The target was a bacterial YhcG N-terminal domain-containing protein.

Target sequence: MMKENYLYKRDYIAEIKNILSQARQRAYAAINSAMVEAYWQIGRRIVEEEQNGENRAKYGKEVLQNLSAELTNEFGKGYSYRTLREIRQFYLTFPEIEKWRTLFAKLSWSHFQRVLKVSNEKAPPEEELIREI

Starting nanobody, numbered sequentially like the target: QVQLVESGGGSVQAGGSLRLSCAASGVTSSIYSMGWFRQAPGKQREFVAAILIKSGRTYYADSVKGRFTITRDNAKNTMYLQMDSLKPEDTAVYYCNARRLDSDGDVEDYWGQGTQVTVSS

Folding the sequences together gives this model.
């Protein structure tokens, strides 16, 4: 009927809104994927520093505290000591990037943070990650 | 709550070989890394080698690359350090190390009592 079709006369508006929504969603997904892979690489480099560093053993918090100060100075918020611990744990939990690459492209950093929070106590991290999908 | 027991130390002539062993017991499920450090008299303890439990990835100090090989037997919770082409500067007490994450995600180190390695000219 014409009135129902008139209520749908905004089909081009809905289509344009969908185009914009999909573009924004793809952009956000691309940014999330890039940051997740970067955090994996940062975690790997932190572990390398702790294991194969200079002539003296690296002690617990020193590596992360120094790194937090330097990254915060250059890049701003988001590189607290706690976040760097989570980044280190992320690499240690998922060390085989090829096994997890497809999931890294689909999930946000906050999803991985939740997985890390429960993985120490109850379930293997692989099972918890699958449940998040 | 993790106990580490080293074995295999001893005396050898330069150019010789030794194999160290480290057995882990106790609460071992959260150990993510095992490794070896060494300390010569009057020096600081220094890193030698490590292996990540989950990936099997290995790390070596530059001074031992190509001469030492770290391996692990997952079934026995035992780590090995094969030391070849030994030099007098390798003389030290060798300590087994295990690293775990506590519930907050901080690293906890566990140490063995050490085993002496002596390399004579």
């Amino acid at each position: 009927m014409m009135k129902e079709n008139y209520l749908y006369k905004r089909d081009y508006i809905a289509e344009i809104k969908n185009i914009l929504s999909q573009a924004r969603q793809r952009a956000y997904a691309a940014i999330n994927s890039a940051m997740v892979e970067a955090y994996w690489q940062i975690g790997r480099r932190i572990v390398e520093e702790e294991q194969n560093g200079e002539n003296r053993a690296k002690y617990g918090k020193e590596v992360l505290q120094n790194l937090s100060a330097e990254l915060t100075n250059e890049f701003g918020k988001g590189y607290s000591y706690r976040t760097l611990r989570e980044i280190r744990q992320f690499y240690l939990t998922f060390p085989e990037i090829e096994k997890w690459r497809t999931l890294f492209a689909k999930l946000s950093w906050s999803h991985f943070q939740r997985v890390l929070k429960v993985s120490n106590e109850k379930a293997p991290p692989e099972e918890e990650l699958i449940r998040e999908i | 709550q993790v106990q580490l027991v080293e074995s295999g130390g001893g005396s050898v002539q330069a150019g010789g070989s030794l194999r160290l062993s480290c057995a882990a017991s106790g609460v071992t499920s959260s150990i993510y890394s095992m490794g070896w450090f060494r300390q010569a008299p009057g020096k600081q303890r220094e890193f030698v080698a490590a292996i990540l439990i989950k990936s099997g990835r290995t790390y070596y100090a530059d001074s031992v690359k190509g001469r030492f090989t770290i391996t692990r037997d997952n079934a026995k919770n035992t780590m090995y350090l094969q030391m070849d082409s030994l030099k007098p500067e390798d003389t030290a007490v060798y300590y087994c190390n295990a690293r775990r994450l506590d519930s907050d995600g901080d690293v906890e180190d566990y140490w063995g009592q050490g085993t002496q390695v002596t390399v004579s000219s």

All structures here were predicted, and computation, not experiment, decided whether a mutation strengthened binding, weakened it or left it alone.

We began by mutating the nanobody's Leu52 to Met in CDR2 and Leu101 to Tyr in CDR3. Predicted affinity fell. Leu52 had rested against the target's Val47 and Tyr91, and Leu101 against its Gln89. The variant could not be placed reliably, so neither mutation could be singled out, and the starting design remained the current lead.

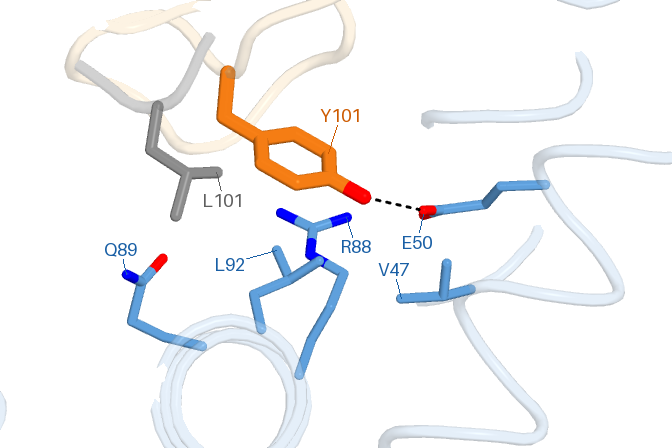
Leu101 to Tyr near target Gln89 and Leu92, with the old side chain gray, the new one orange and target residues blue. The close-ups each come from a single predicted structure, whose polar contacts are dashed; the discussion ignores those that don't recur across predictions.

Next came Arg99 to Ser and Asp106 to Glu, both in CDR3. Predicted binding was stronger. Arg99 had hydrogen-bonded to the backbone of target Glu50, whereas serine bonded to target Arg56, perhaps relieving crowding between positive side chains. Glu106 kept the aspartate's hydrogen bond to target Tyr81 and salt bridge with Arg85, and added packing against Tyr81. Elsewhere, the nanobody's Phe37, Val107 and Asp109 picked up contacts with target Glu54, Ala57 and Arg56, respectively. Both mutations went into the current lead.

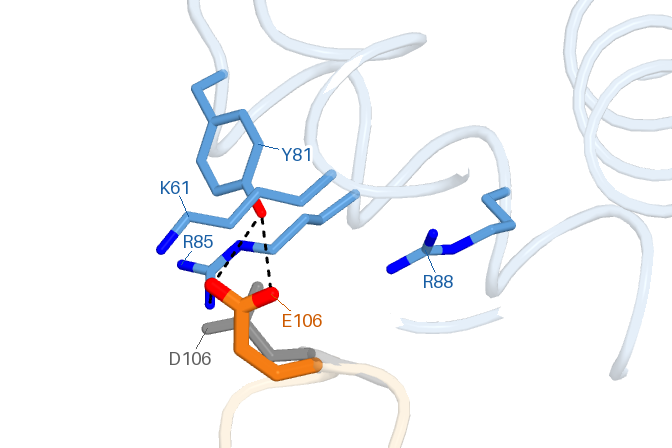
Asp106 to Glu, with target Tyr81, Arg85 and Arg88.

In CDR1, we changed Tyr32 to Lys. Predicted affinity fell sharply. The tyrosine had packed against target Leu92, and with lysine there was no dependable model of the complex. A flexible, charged chain was presumably a poor substitute for an aromatic ring on that hydrophobic spot.

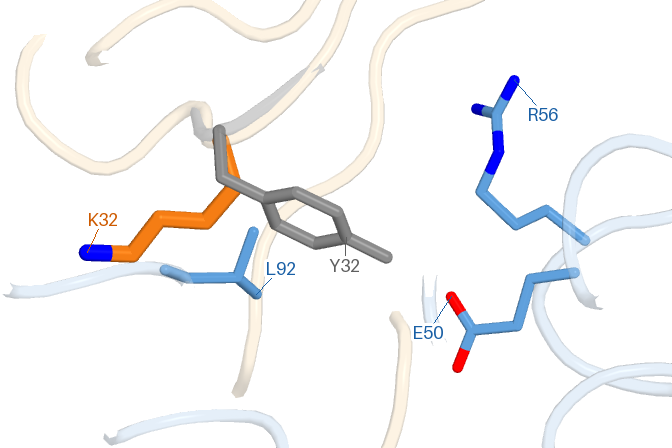
Tyr32 to Lys, laid onto the earlier pose, with target Glu50, Arg56 and Leu92.

Another variant combined Tyr32 to Arg with Asp104 to Tyr in CDR3. Its predicted binding was much weaker. Tyr32 had covered target Leu92, while Asp104 had bonded through its backbone to target Arg85. No convincing pose emerged. Losing the ring at 32 might have been enough, though losing an acid near an arginine could also have mattered.

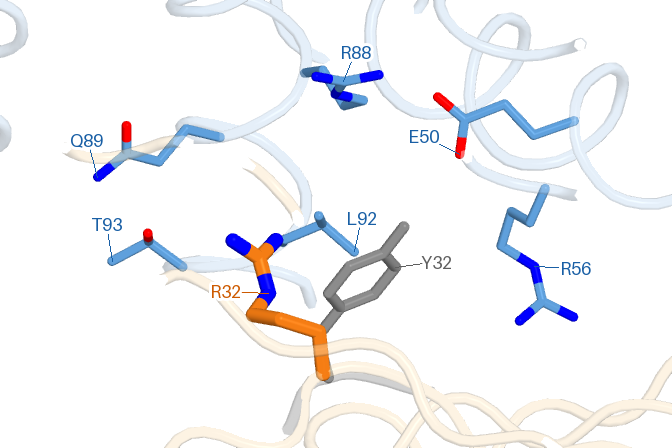
Tyr32 to Arg, overlaid on the earlier pose, with target Arg56, Arg88 and Leu92.

We then mutated Ser33 to Gln in CDR1, and predicted affinity rose. Serine had only grazed target Arg56, but the longer glutamine hydrogen-bonded to both Arg56 and Gln51. The nanobody's Asn97 and Ser99 gave up their bonds to Arg56, while framework Phe47 gained packing against it. The amide's reach probably made that exchange worthwhile, and Gln33 joined the current lead.

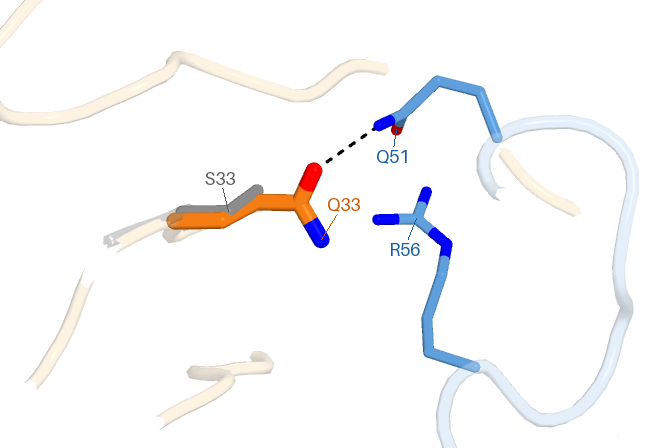
Ser33 to Gln, with target Gln51 and Arg56.

With Arg57 to Lys in CDR2 and Asp104 to Leu, predicted binding was far weaker. The nanobody's Arg57 had formed a salt bridge with target Glu48 while sitting near the like charge of target Arg44. The variant's placement was too uncertain to interpret. Since lysine preserved the charge, suspicion fell on replacing Asp104, whose backbone had bonded to target Arg85, but that was only an inference.

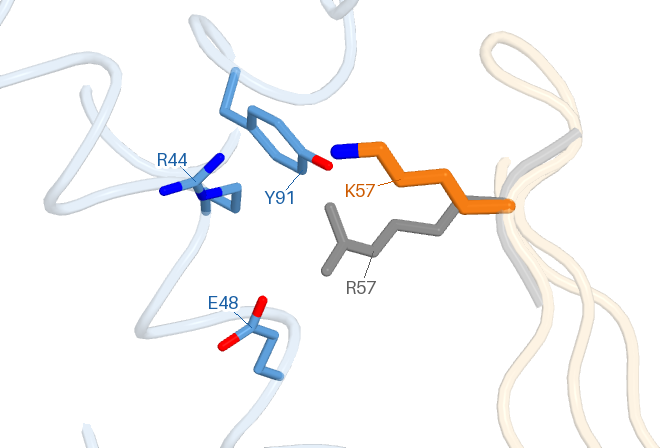
Arg57 to Lys, placed on the earlier pose, with target Arg44, Glu48 and Tyr91.

Leu52 to Met was then paired with Asn97 to Asp in CDR3. Predicted affinity dropped. Asp97 made a salt bridge with target Arg56, which the asparagine had scarcely reached. However, Leu52 had been packing against target Val47, Tyr91 and Leu92, and methionine retained only Val47. The nanobody's Phe47 also lost its packing on Arg56. The new charge pair apparently could not make up for the poorer fit.

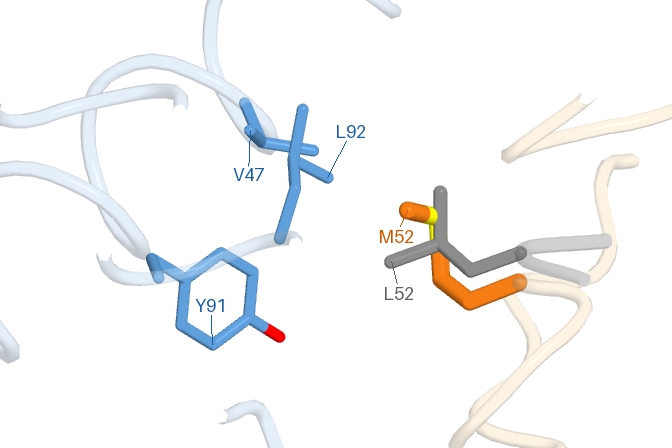
Leu52 to Met, with target Val47, Tyr91 and Leu92.

Within CDR2, we combined Leu52 to His with Ser55 to Thr. The result was a steep fall in predicted affinity. Threonine lay against target Pro95, just as serine had. Histidine left the Val47, Tyr91 and Leu92 patch of the target and touched Pro95 instead, and the nanobody's Arg57 lost its salt bridge. A polar ring probably suited that greasy patch poorly, although the threonine was not tested separately.

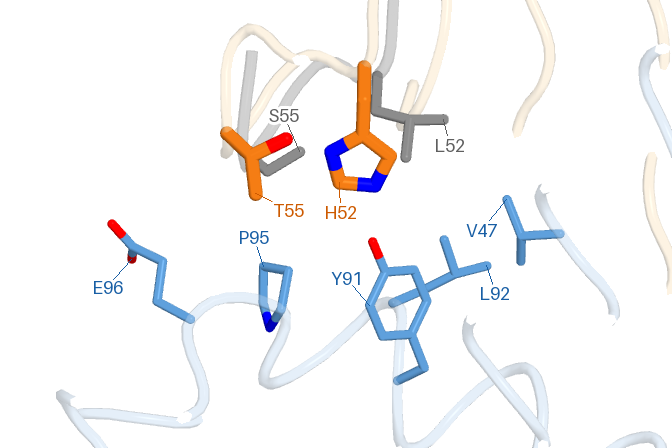
Leu52 to His and Ser55 to Thr, with target Val47, Tyr91, Leu92 and Pro95.

For Tyr59 to Trp in CDR2 together with Leu101 to Asp, predicted binding was much weaker. Tyr59 had lain against target Glu48 and Gln51, and Leu101 against target Gln89. The variant yielded no trustworthy pose. Either the bulkier ring or the replacement of a packing leucine by an acid could have been responsible.

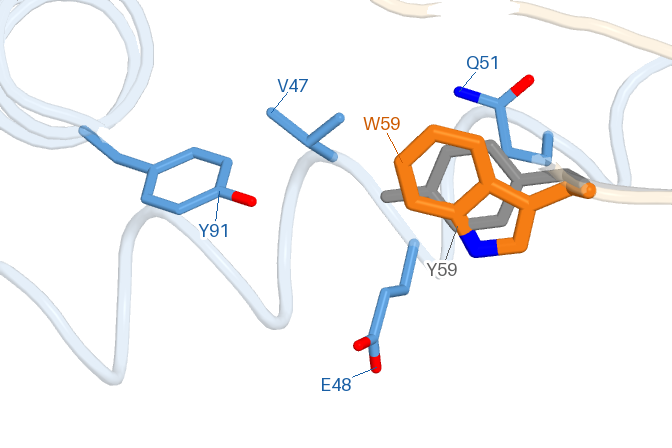
Tyr59 to Trp, laid onto the earlier pose, with target Glu48 and Gln51.

We also tried Leu52 to Phe with Asp109 to Ser in CDR3. Predicted affinity fell a long way. Phenylalanine kept target Val47 and Leu92 but traded Tyr91 for Gln51. Asp109 had hydrogen-bonded to the backbone of target Arg56 and Ala57 and packed against both, whereas serine merely brushed Ala57. A carboxylate is a good partner for backbone NH groups, and the short hydroxyl seemed unable to replace it. Both mutations may have contributed.

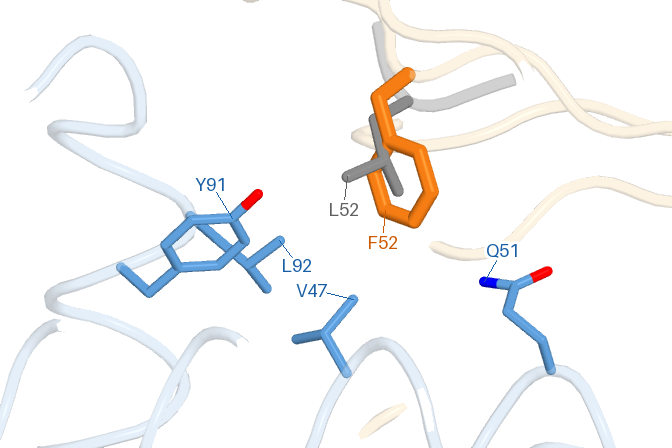
Leu52 to Phe, with target Val47, Gln51, Tyr91 and Leu92.

Then came Tyr32 to Ser, with Ala50 to Ile in CDR2. Predicted binding weakened greatly, and the complex could not be modelled with confidence. Serine removed the ring that had covered target Leu92. Ala50 had made only glancing contact with target Gln51 and Arg56, so isoleucine might have filled a gap or overcrowded it; this variant could not tell us which.

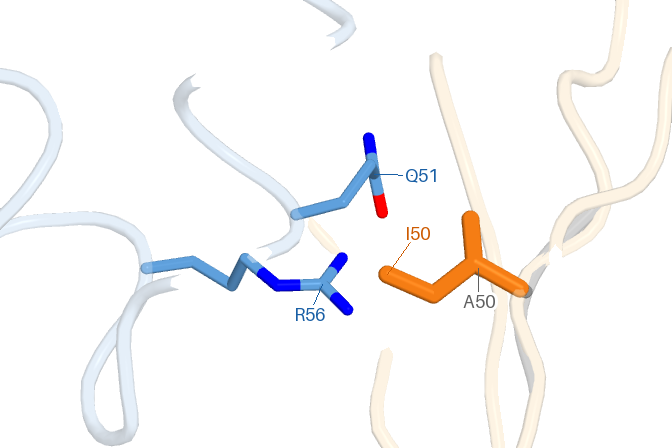
Ala50 to Ile, overlaid on the earlier pose, with target Gln51 and Arg56.

We mutated Glu106 back to Asp, and predicted affinity was essentially unchanged. Aspartate kept the hydrogen bond to target Tyr81 and the salt bridge with Arg85, losing only the packing on Tyr81. Either acid seemed to serve, which suggested that the earlier gain had owed more to Arg99 to Ser. The current lead kept Glu106.

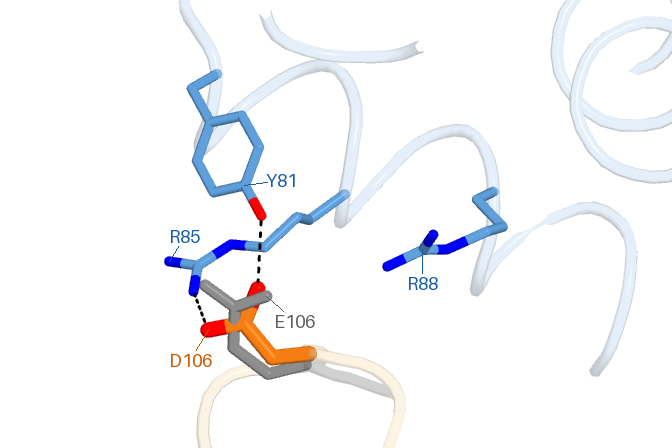
Glu106 to Asp, with target Tyr81, Arg85 and Arg88.

With Asp109 to Trp alone, predicted affinity plunged. The aspartate had gripped the backbone of target Arg56 and Ala57, and without it no reliable pose was found. Tryptophan is bulky and cannot accept hydrogen bonds as a carboxylate does, which probably explained the loss.

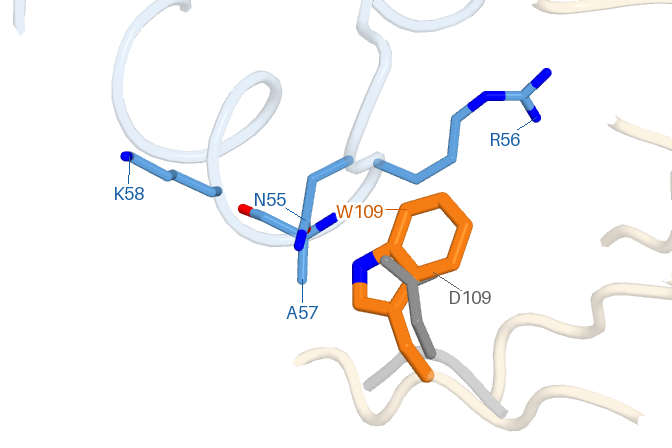
Asp109 to Trp, placed on the earlier pose, with target Asn55, Arg56 and Ala57.

The next variant joined Asn97 to Met with Asp109 to Trp. Its predicted binding was far weaker than the current lead's, and its placement was again uncertain. Asn97 had had little contact with target Arg56, and methionine there did not rescue the loss of Asp109's backbone bonds. Its own effect stayed hidden.

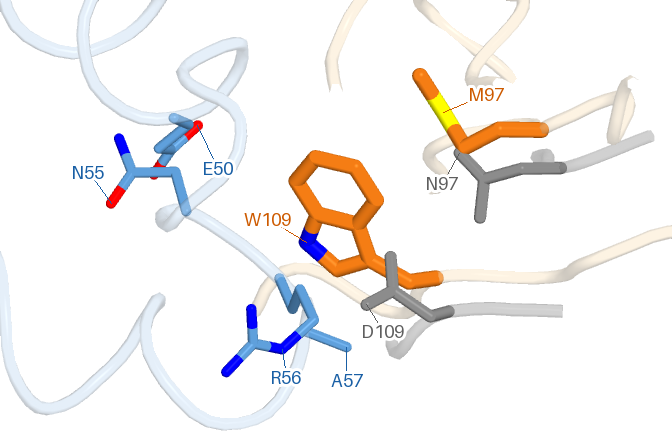
Asp109 to Trp and Asn97 to Met, with target Glu50, Arg56 and Ala57.

We changed Lys54 to Ile in CDR2 along with Asp109 to Tyr. Predicted affinity fell heavily. Lys54 had formed a salt bridge with target Glu126, bonded to the backbone of Thr93, and packed against Thr93 and Pro95. Isoleucine could supply neither polar interaction, and tyrosine removed the carboxylate facing target Arg56 and Ala57. Without a credible pose, the two effects could not be separated.

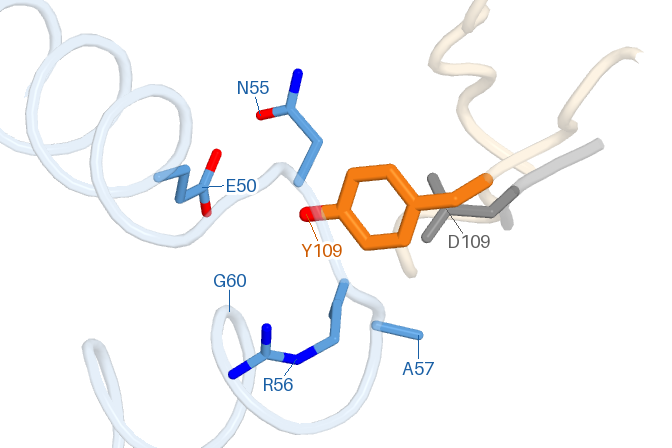
Asp109 to Tyr, with target Asn55, Arg56 and Ala57.

Ala50 to Phe was combined with Asp109 to Ala. Predicted binding was much weaker, with no settled pose. Phenylalanine might have crowded target Gln51 and Arg56, which Ala50 had only skimmed. At 109, small replacements had now fared as badly as large ones, pointing to the missing carboxylate more than to size, though the small ones had always come with another mutation.

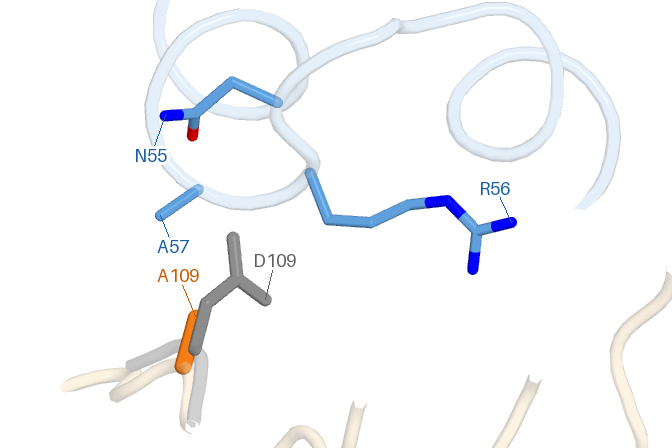
Asp109 to Ala, laid onto the earlier pose, with target Asn55, Arg56 and Ala57.

We paired Arg57 to Thr with Val107 to Ile in CDR3, and predicted affinity rose. Threonine, in only faint contact with target Tyr91, gave up the salt bridge with Glu48 but also removed the like charge near Arg44. Val107 had packed against target Ala57 alone, while the larger isoleucine also reached Arg56 and Arg88, plausibly along their nonpolar stems. Either mutation could have supplied the gain, and the salt bridge appeared dispensable. Both entered the current lead.

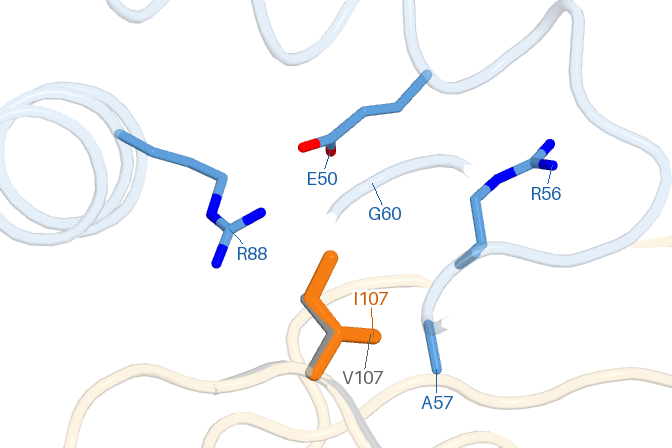
Val107 to Ile, with target Arg56, Ala57 and Arg88.

That variant was the best overall, carrying Ser33 to Gln, Arg57 to Thr, Arg99 to Ser, Asp106 to Glu and Val107 to Ile. Its predicted binding was far stronger than the starting design's, although confidence in the modelled interface was only moderate.

Final sequence: QVQLVESGGGSVQAGGSLRLSCAASGVTSSIYQMGWFRQAPGKQREFVAAILIKSGTTYYADSVKGRFTITRDNAKNTMYLQMDSLKPEDTAVYYCNASRLDSDGEIEDYWGQGTQVTVSS

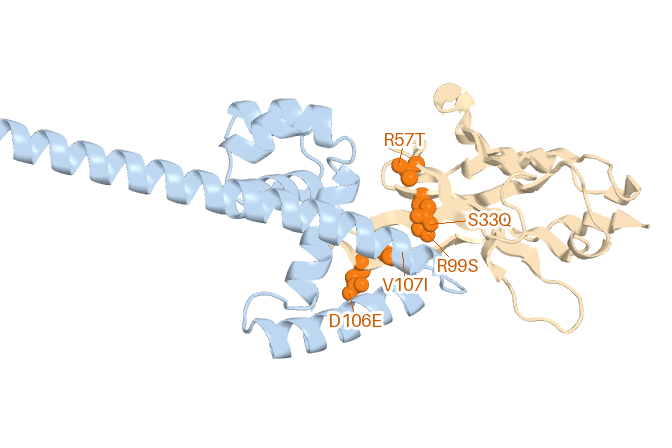
The final complex, with the target pale blue, the nanobody pale orange and side chains that differ from the start as orange spheres.

So what did this target want? The predictions favored hydrophobic cover for its Val47, Tyr91 and Leu92, supplied by the nanobody's Tyr32 and Leu52. They favored aspartate at 109 against the target's Arg56 and Ala57 backbone, either acid at 106 for its Tyr81 and Arg85, and glutamine at 33 reaching its Gln51. Less cleanly isolated were the preferences for small, uncharged side chains at 57 and 99 and isoleucine at 107.

The nanobody's Ala50, Lys54, Tyr59, Leu101 and Asp104 looked worth keeping, although each was changed only alongside another mutation. Above all, the predictions argued against losing the ring at 32, the carboxylate at 109 or the fit of leucine at 52, and gave no reason to prize a salt bridge when it came at the expense of packing.